The target was the PpiC domain of the chaperone SurA from Shewanella sp.

Target sequence: DVEYQIGHILIDVPNNPNSEQLEASSKRANAVLERLKSGEDFRRTAIASSSGPKALEGGIWDYMNINEMPTLFAEVINGAKKGDIIGPIKSGAGFHIIKIMD

Starting nanobody, numbered sequentially along the chain: QVKLEESGGGLVQAGRSLRLSCAASEHISILAALGWFRQAPGKERESVAVILQRDDSASYADSVKGRFTISRDNAKKTLYLQMNSLKPEDTAVYYCAAFEDEFFLNDSWGQGTQVTVSS

Predicted starting complex, target first:
């Protein structure tokens, strides 16, 4: 049983978004992703930009088994290496960005 | 999808207190997380305080620590934000948010309530 620790950033979308709102949120998510890939610190970026519940703690989740994760996350994390930054991943809440922390 | 409605905002002098309420259409005890967010004019929305259902722990933005307290009343389906020692920089629209699952794949947001703090 392999456990992963991920960093998580959520870029929110409005309730019941229209296509313009989705596009705006997608652009914000891609901009954040580009900043992270260019070397910005993940924890500080999460505090500044994430709407996720763990944002104030830098977006860092507890260790969990990949089998406990939803398929949406598990598929992109499987085979990823420590330090990889993955996303954006779309859900009803918005766009998710994941970093493999451990 | 849970519906959320904020109330309790208003105009208040610096140094005074306000209590915000967020009424939910569904039981909040089954939601993974609840939180307050705010957006000041010309700025991005930021996290203010979040409470997790799993362990009932609360986190706060550094700018509000010691002054704001998040709490909930499951019987009343209500989330609260007690805001003490208000400062002009606390002026913002305050939003309540609910995250339905442990992976935060789905959430709901209220429409916001304006808090204006005059010096």
């Amino acid at each position: 049983d392999v456990e992963y620790q991920i960093g998580h950033i959520l870029i929110d979308v409005p309730n019941n978004p229209n296509s313009e709102q989705l596009e705006a949120s997608s652009k914000r998510a891609n901009a954040v992703l580009e900043r992270l890939k260019s070397g910005e610190d993940f924890r500080r970026t999460a505090i500044a930009s994430s709407s996720g519940p763990k944002a104030l703690e830098g977006g860092i989740w507890d260790y969990m088994n990949i089998n406990e994760m939803p398929t949406l996350f598990a598929e992109v994390i499987n085979g990823a290496k420590k330090g990889d930054i993955i996303g954006p991943i779309k859900s009803g809440a918005g766009f998710h960005i994941i970093k493999i922390m451990d | 999808q849970v519906k959320l409605e904020e109330s309790g905002g208003g105009l208040v002098q610096a140094g005074r207190s306000l209590r915000l309420s967020c009424a939910a259409s569904e039981h909040i005890s089954i939601l993974a997380a609840l939180g307050w967010f705010r957006q000041a004019p010309g700025k991005e929305r930021e996290s203010v305080a979040v409470i997790l259902q799993r362990d009932d722990s609360a986190s706060y933005a550094d700018s509000v620590k010691g002054r704001f307290t998040i709490s909930r009343d499951n019987a009343k389906k209500t989330l609260y934000l007690q805001m003490n020692s208000l400062k002009p920089e606390d002026t913002a629209v305050y939003y309540c948010a609910a995250f339905e699952d442990e992976f935060f794949l789905n959430d709901s947001w209220g429409q916001g309530t304006q808090v204006t703090v005059s010096s």

All structures and binding effects were computed with a model, and none was measured experimentally.

The first mutant combined F to Y at position 99 with D to T at position 107, both in the binder's CDR3 loop, and ranked higher than the start. F99 had rested on target P53. Y99 kept that contact, reached target G52 and hydrogen-bonded to the backbone of target S51, which a phenylalanine side chain cannot do. T107 shed a negative charge and still lay against target A93, while binder A33 lost touch with target P53. Neither swap could be credited alone, and the pair became the current lead.

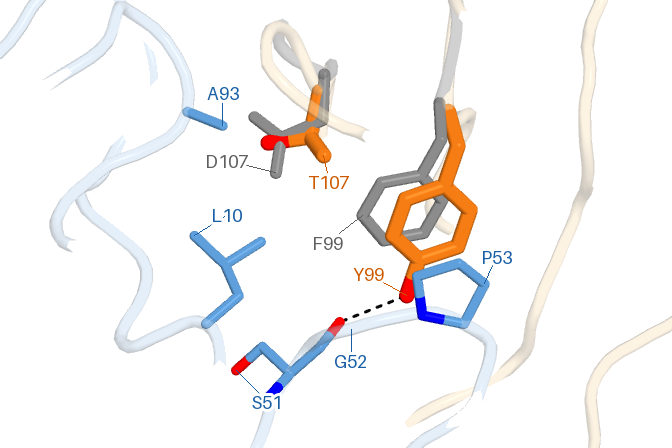
F to Y at position 99 and D to T at position 107 near target S51, P53 and A93, with old side chains gray, new ones orange and target residues blue. Each close-up shows one of several predicted models, with close polar atoms joined by dashes; the text counts only contacts that most of the models share.

With F to Y at position 104 and T to Y at position 107, computed binding went down sharply. Y104 met target H8, P53 and W61 as before, and Y107 added contact with target L10 and a hydrogen bond to target D12. However, binder L105 lost its packing against target S91 and its backbone bond to target G92, and binder W109 left target S51. The added bulk may have unseated the loop.

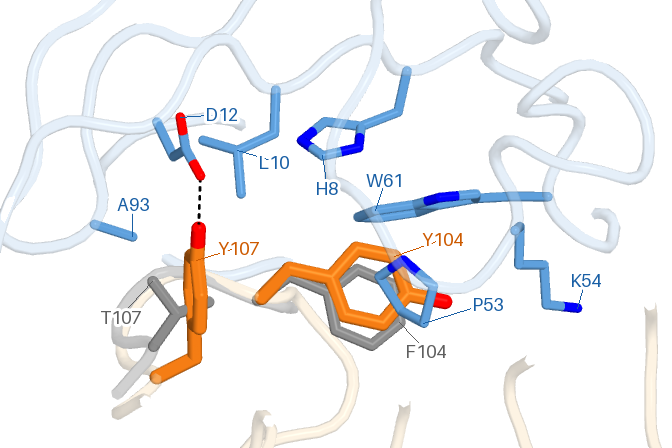
F to Y at position 104 and T to Y at position 107, with target H8, D12, W61 and A93.

Y to R at position 99, together with L to I at position 105, was predicted to be severely damaging. In the current lead, L105 had nestled against target P70, F73 and S91, its backbone bonded to target S91, G92 and A93. The mutant could not be placed reliably, so its contacts were unknown. Either a charge at 99 or branching next to the bonded backbone at 105 might have been responsible.

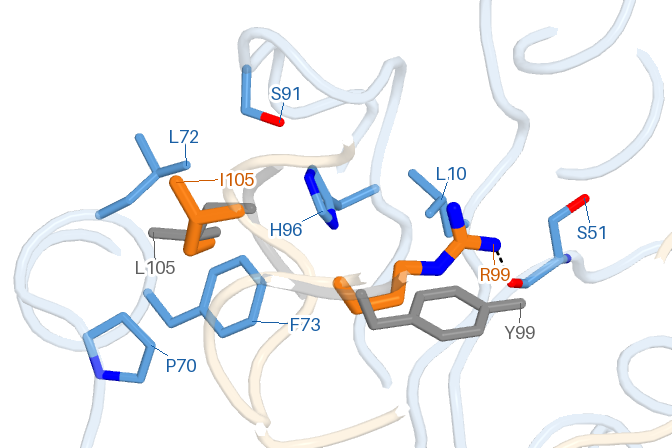
Y to R at position 99 and L to I at position 105, with target S51, P70, F73 and S91.

F to A at position 104 gave a far better predicted binder. The phenyl ring had touched target H8, P53 and W61, whereas the methyl group reached only P53. Neighbouring binder F103 also lost contact with target E68. A gain despite reduced contact suggested that the ring had crowded this part of the interface. A104 joined the current lead.

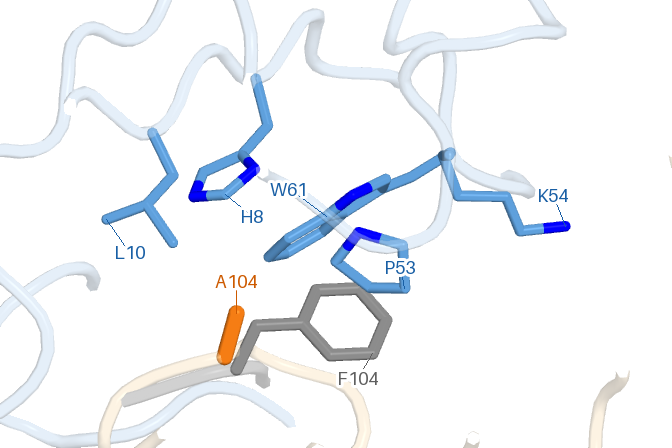
F to A at position 104 beside target H8, P53 and W61.

A mutant carrying A to R at position 104 and N to R at position 106 ranked far lower. A104 had sat on target P53, and N106 had only grazed target G92 and A93. No dependable complex emerged for comparison. A long, charged side chain plausibly fitted poorly where alanine had been favored, although the swaps were not separated.

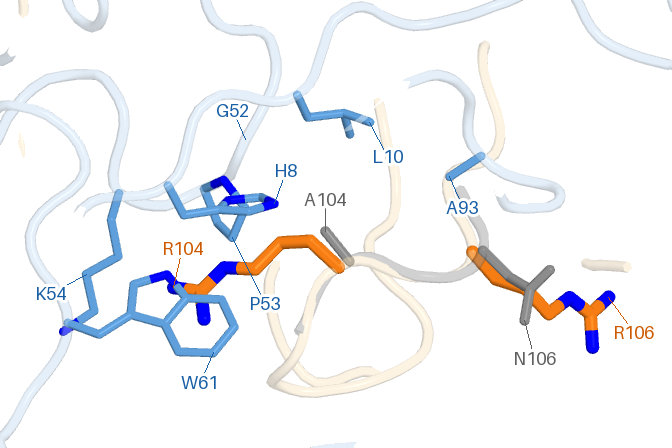
A to R at position 104 and N to R at position 106, near target P53, W61 and A93.

F to N at position 103 with T to M at position 107 was predicted to be advantageous. F103 had spread over target W61, M64, M69 and P70, of which the smaller, polar asparagine kept W61 and P70. M107 retained target A93 and extended to target L10, a natural partner for a flexible hydrophobic chain. Binder W109 traded packing on target S51 for a hydrogen bond to the backbone of target V13, and binder S59 went from hydrogen-bonding with target E57 to resting against it. Both swaps entered the current lead.

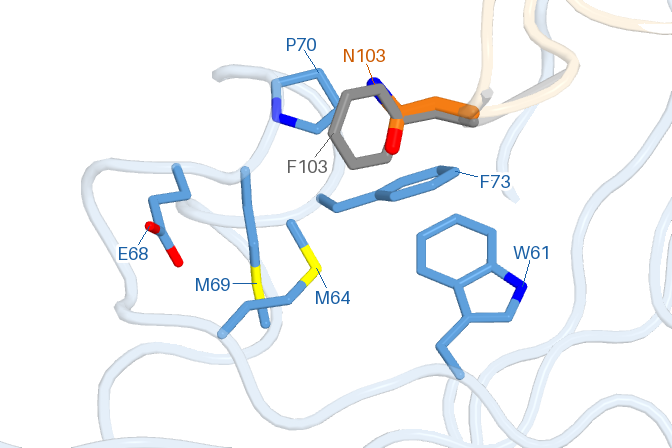
F to N at position 103 among target W61, M64, M69 and P70.

N to S at position 103 left computed binding about unchanged. Serine touched target W61 and P70 just as asparagine had, so the amide seemed dispensable. The current lead kept N103.

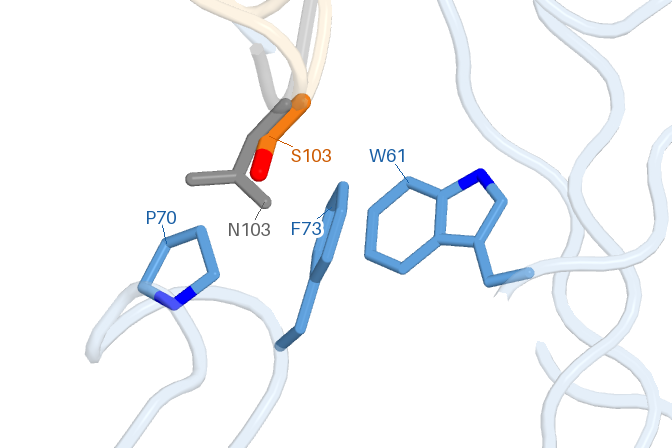
N to S at position 103 next to target W61, P70 and F73.

A to Y at position 104 was expected to hurt binding. Tyrosine kept target P53 and gained target W61, but binder N103 lost its own contact with W61. This supported the inference that a ring at 104 competed for limited room.

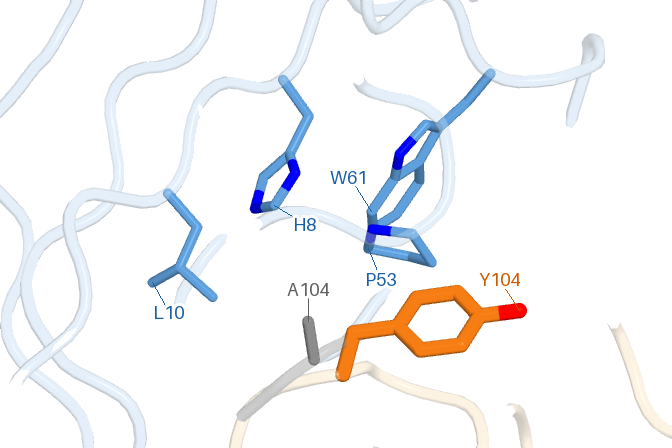
A to Y at position 104, shown with target H8, P53 and W61.

Y to W at position 99 was predicted to be tolerated, with no real gain. Tryptophan, also an aromatic hydrogen-bond donor, preserved the bond to the target S51 backbone and the packing on target G52 and P53. It leaned on S51 too, while binder W109 lost its bond to target V13. Y99 stayed.

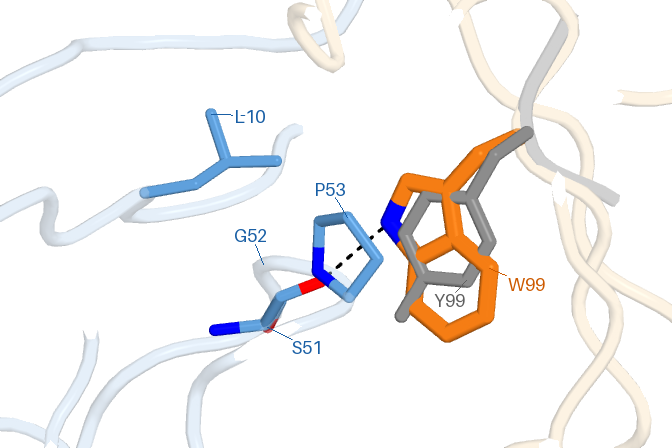
Y to W at position 99 alongside target S51, G52 and P53.

Pairing E to L at position 102 with L to G at position 105 made a much poorer predicted binder. L102 settled on target P53, which E102 had only brushed, and binder A104 lost that contact. G105 kept the backbone bonds to target S91, G92 and A93 but had no side chain to pack against target P70, F73 and S91. Lost hydrophobic packing and a looser backbone were likely causes, though the swap at 102 could have contributed.

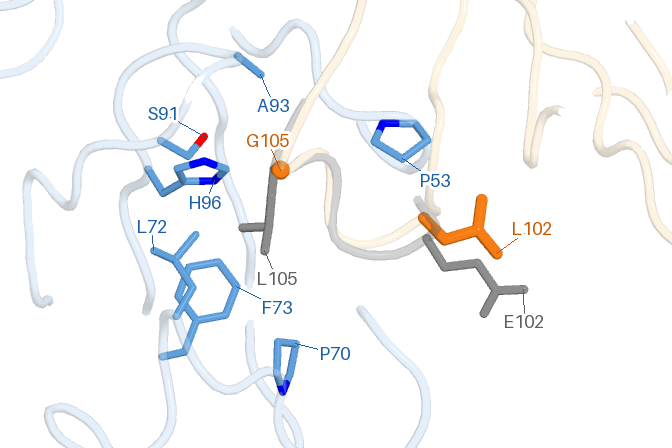
E to L at position 102 and L to G at position 105, with target P53, P70, F73 and S91.

After N to M at position 103 and M to T at position 107, computed binding went down. M103 kept target W61 and P70, added target F73 and bonded through its backbone to target H8. The shorter T107 only skimmed target L10 and A93, and binder W109 lost its bond to target V13. The result hinted that methionine's reach at 107 mattered, without isolating it.

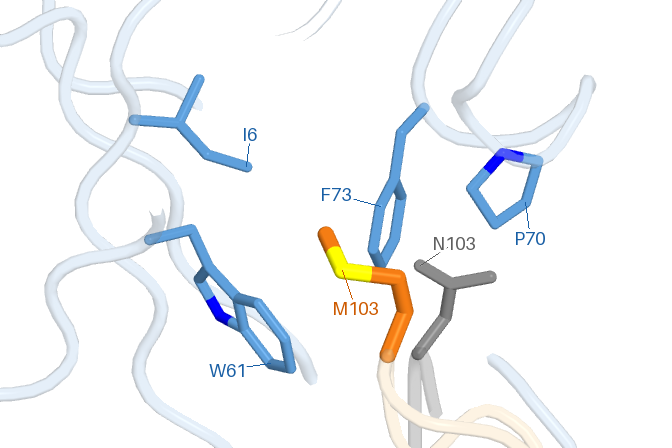
N to M at position 103 near target W61, P70 and F73.

L to F at position 52, in CDR2, plus N to L at position 103 ranked about level with the current lead. F52 firmed up faint contacts with target P53 and K54 and reached target W61. L103 added target H8, M64 and F73, with a backbone bond to H8. Binder A104 lost target P53 and binder W109 its bond to target V13, which may have offset the additions. Neither swap was kept.

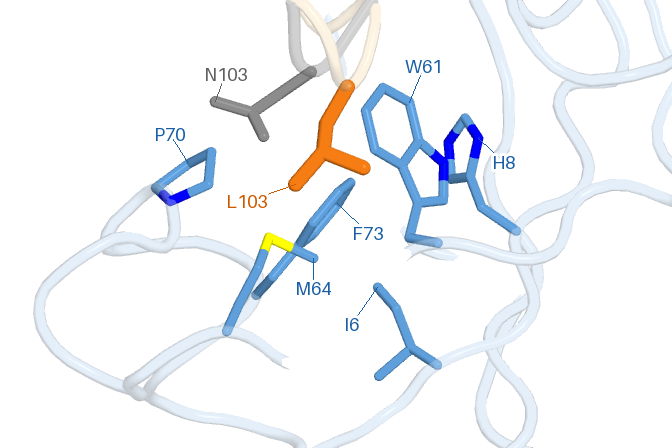
N to L at position 103 amid target H8, W61, M64, P70 and F73.

L to M at position 52 and N to H at position 106 were together predicted to be neutral, and were not retained. Like their predecessors, M52 hardly reached target P53 and K54, and H106 stayed at the fringe of target G92 and A93.

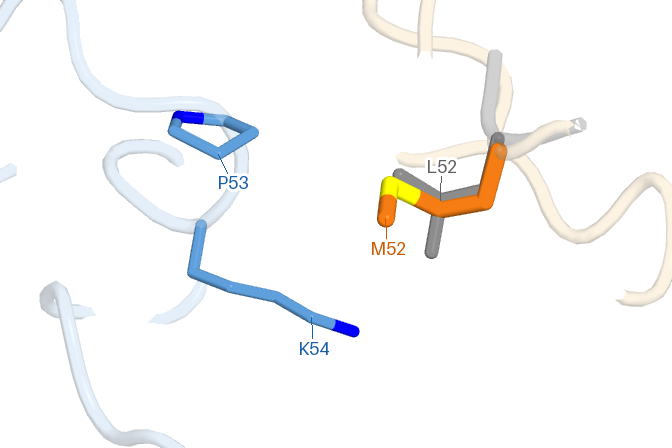
L to M at position 52 beside target P53 and K54.

With L to F at position 52 and N to F at position 106, computed binding held roughly steady. The rings made closer contact, F52 with target P53 and K54 and F106 with target G92. Meanwhile binder V50 lost target P53, and binder W109 lost its bond to target V13. Contacts seemed merely redistributed, and the current lead stood.

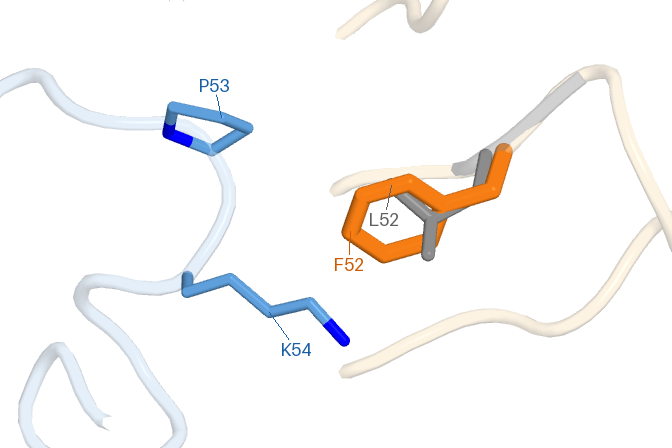
L to F at position 52, drawn with target P53 and K54.

S to L at position 108 was expected neither to help nor to hurt. Both side chains made only glancing contact with target N15, apparently leaving leucine little to bury itself against. S108 remained.

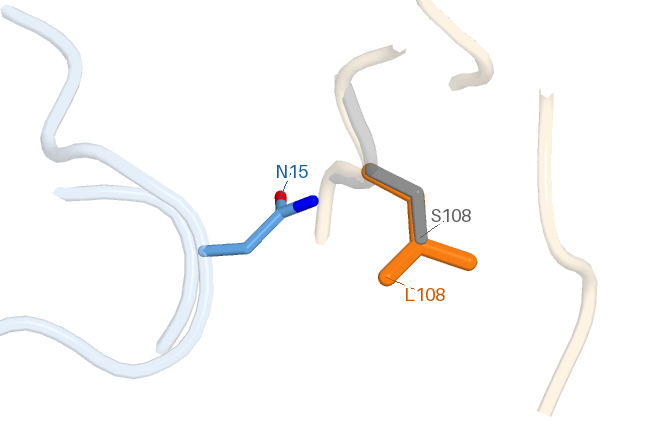
S to L at position 108 near target N15.

The mutant with A to L at position 104 and N to Y at position 106 ranked lower. L104 spread beyond target P53 to H8, W61, F73 and H96, with backbone bonds to target S91 and H96, and Y106 lay on target G92. Yet binder L105 lost target P70 and F73, and binder N103 lost target W61. The larger residue at 104 appeared to gain contacts at its neighbours' expense.

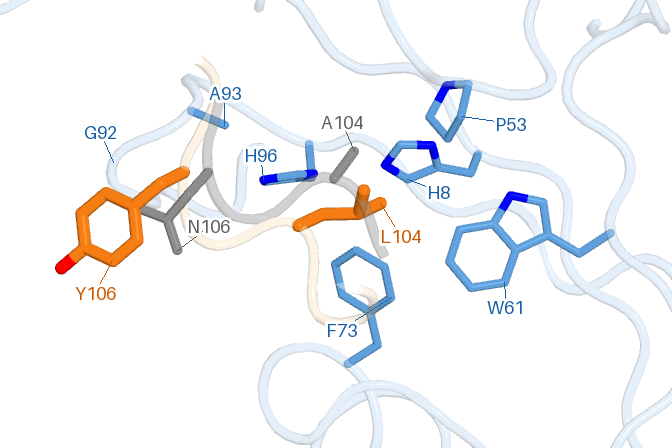
A to L at position 104 and N to Y at position 106, with target H8, W61, F73, G92 and H96.

Q to N at position 53 with N to S at position 103 ranked about the same as the current lead and was set aside. Binder position 53, in CDR2, had no consistent target contact with either residue, and S103 again preserved the contacts with target W61 and P70.

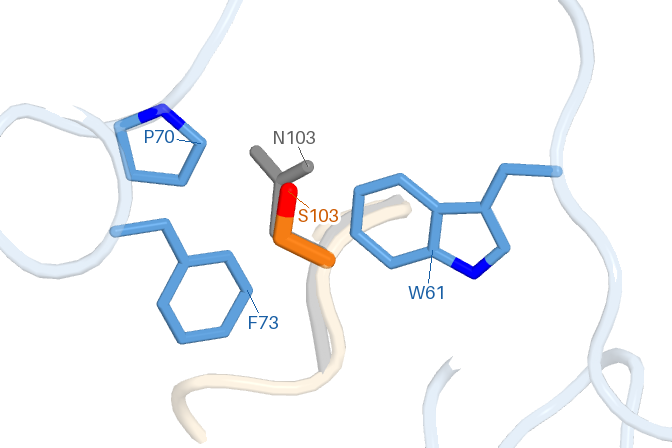
N to S at position 103, shown with target W61, P70 and F73.

E to I at position 102 with N to Y at position 106 was predicted to be tolerated, but brought no gain and was not kept. I102 remained as marginal to target P53 and W61 as glutamate had been, and Y106 again met target G92. Tolerance of Y106 here pointed to L104 as the likelier cause of the drop when those two were paired.

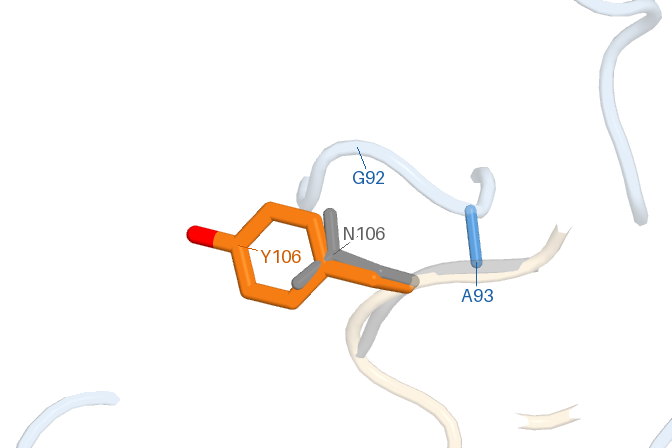
N to Y at position 106 beside target G92 and A93.

The best design overall ranked far higher than the start and had a confidently predicted interface. It carried F to Y at position 99, F to N at position 103, F to A at position 104 and D to M at position 107.

Final sequence: QVKLEESGGGLVQAGRSLRLSCAASEHISILAALGWFRQAPGKERESVAVILQRDDSASYADSVKGRFTISRDNAKKTLYLQMNSLKPEDTAVYYCAAYEDENALNMSWGQGTQVTVSS

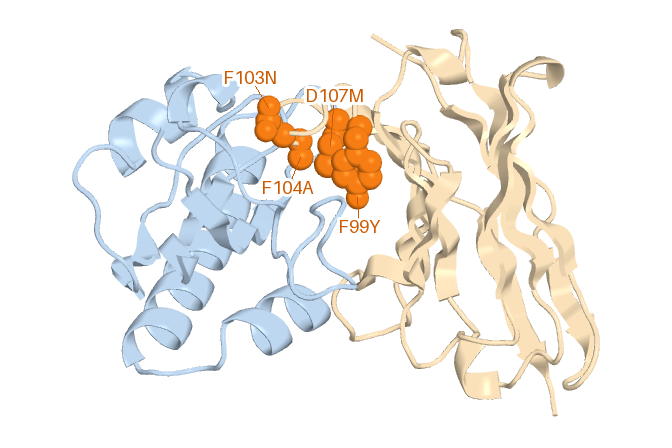
The whole final complex, with the target pale blue, the binder pale orange and side chains that differ from the start as orange spheres.

The predictions favored a CDR3 seated around binder L105, its side chain against target P70 and F73 and its backbone bonded to target S91, G92 and A93. They favored alanine at 104, the only swap shown to help on its own, and an aromatic hydrogen-bond donor, Y or W, at 99 facing target S51 to P53. Methionine at 107 appeared to suit target L10 and A93, though it was never tested alone. A small polar residue sufficed at 103, and swaps at binder 52, 53, 102, 106 and 108 offered no gain. The unvaried framework supplied further contacts: binder R45 formed a salt bridge with target D12, binder F37 and S47 met target S51 and L56, and binder W109 bonded to target V13 and N15.

The predictions argued against bulk at 104 and, on the evidence of paired swaps, against replacing L105 or introducing arginine at 99, arginines at 104 and 106, or tyrosine at 107. Extra contacts did not pay when they came with a loosening of L105's hold on the target.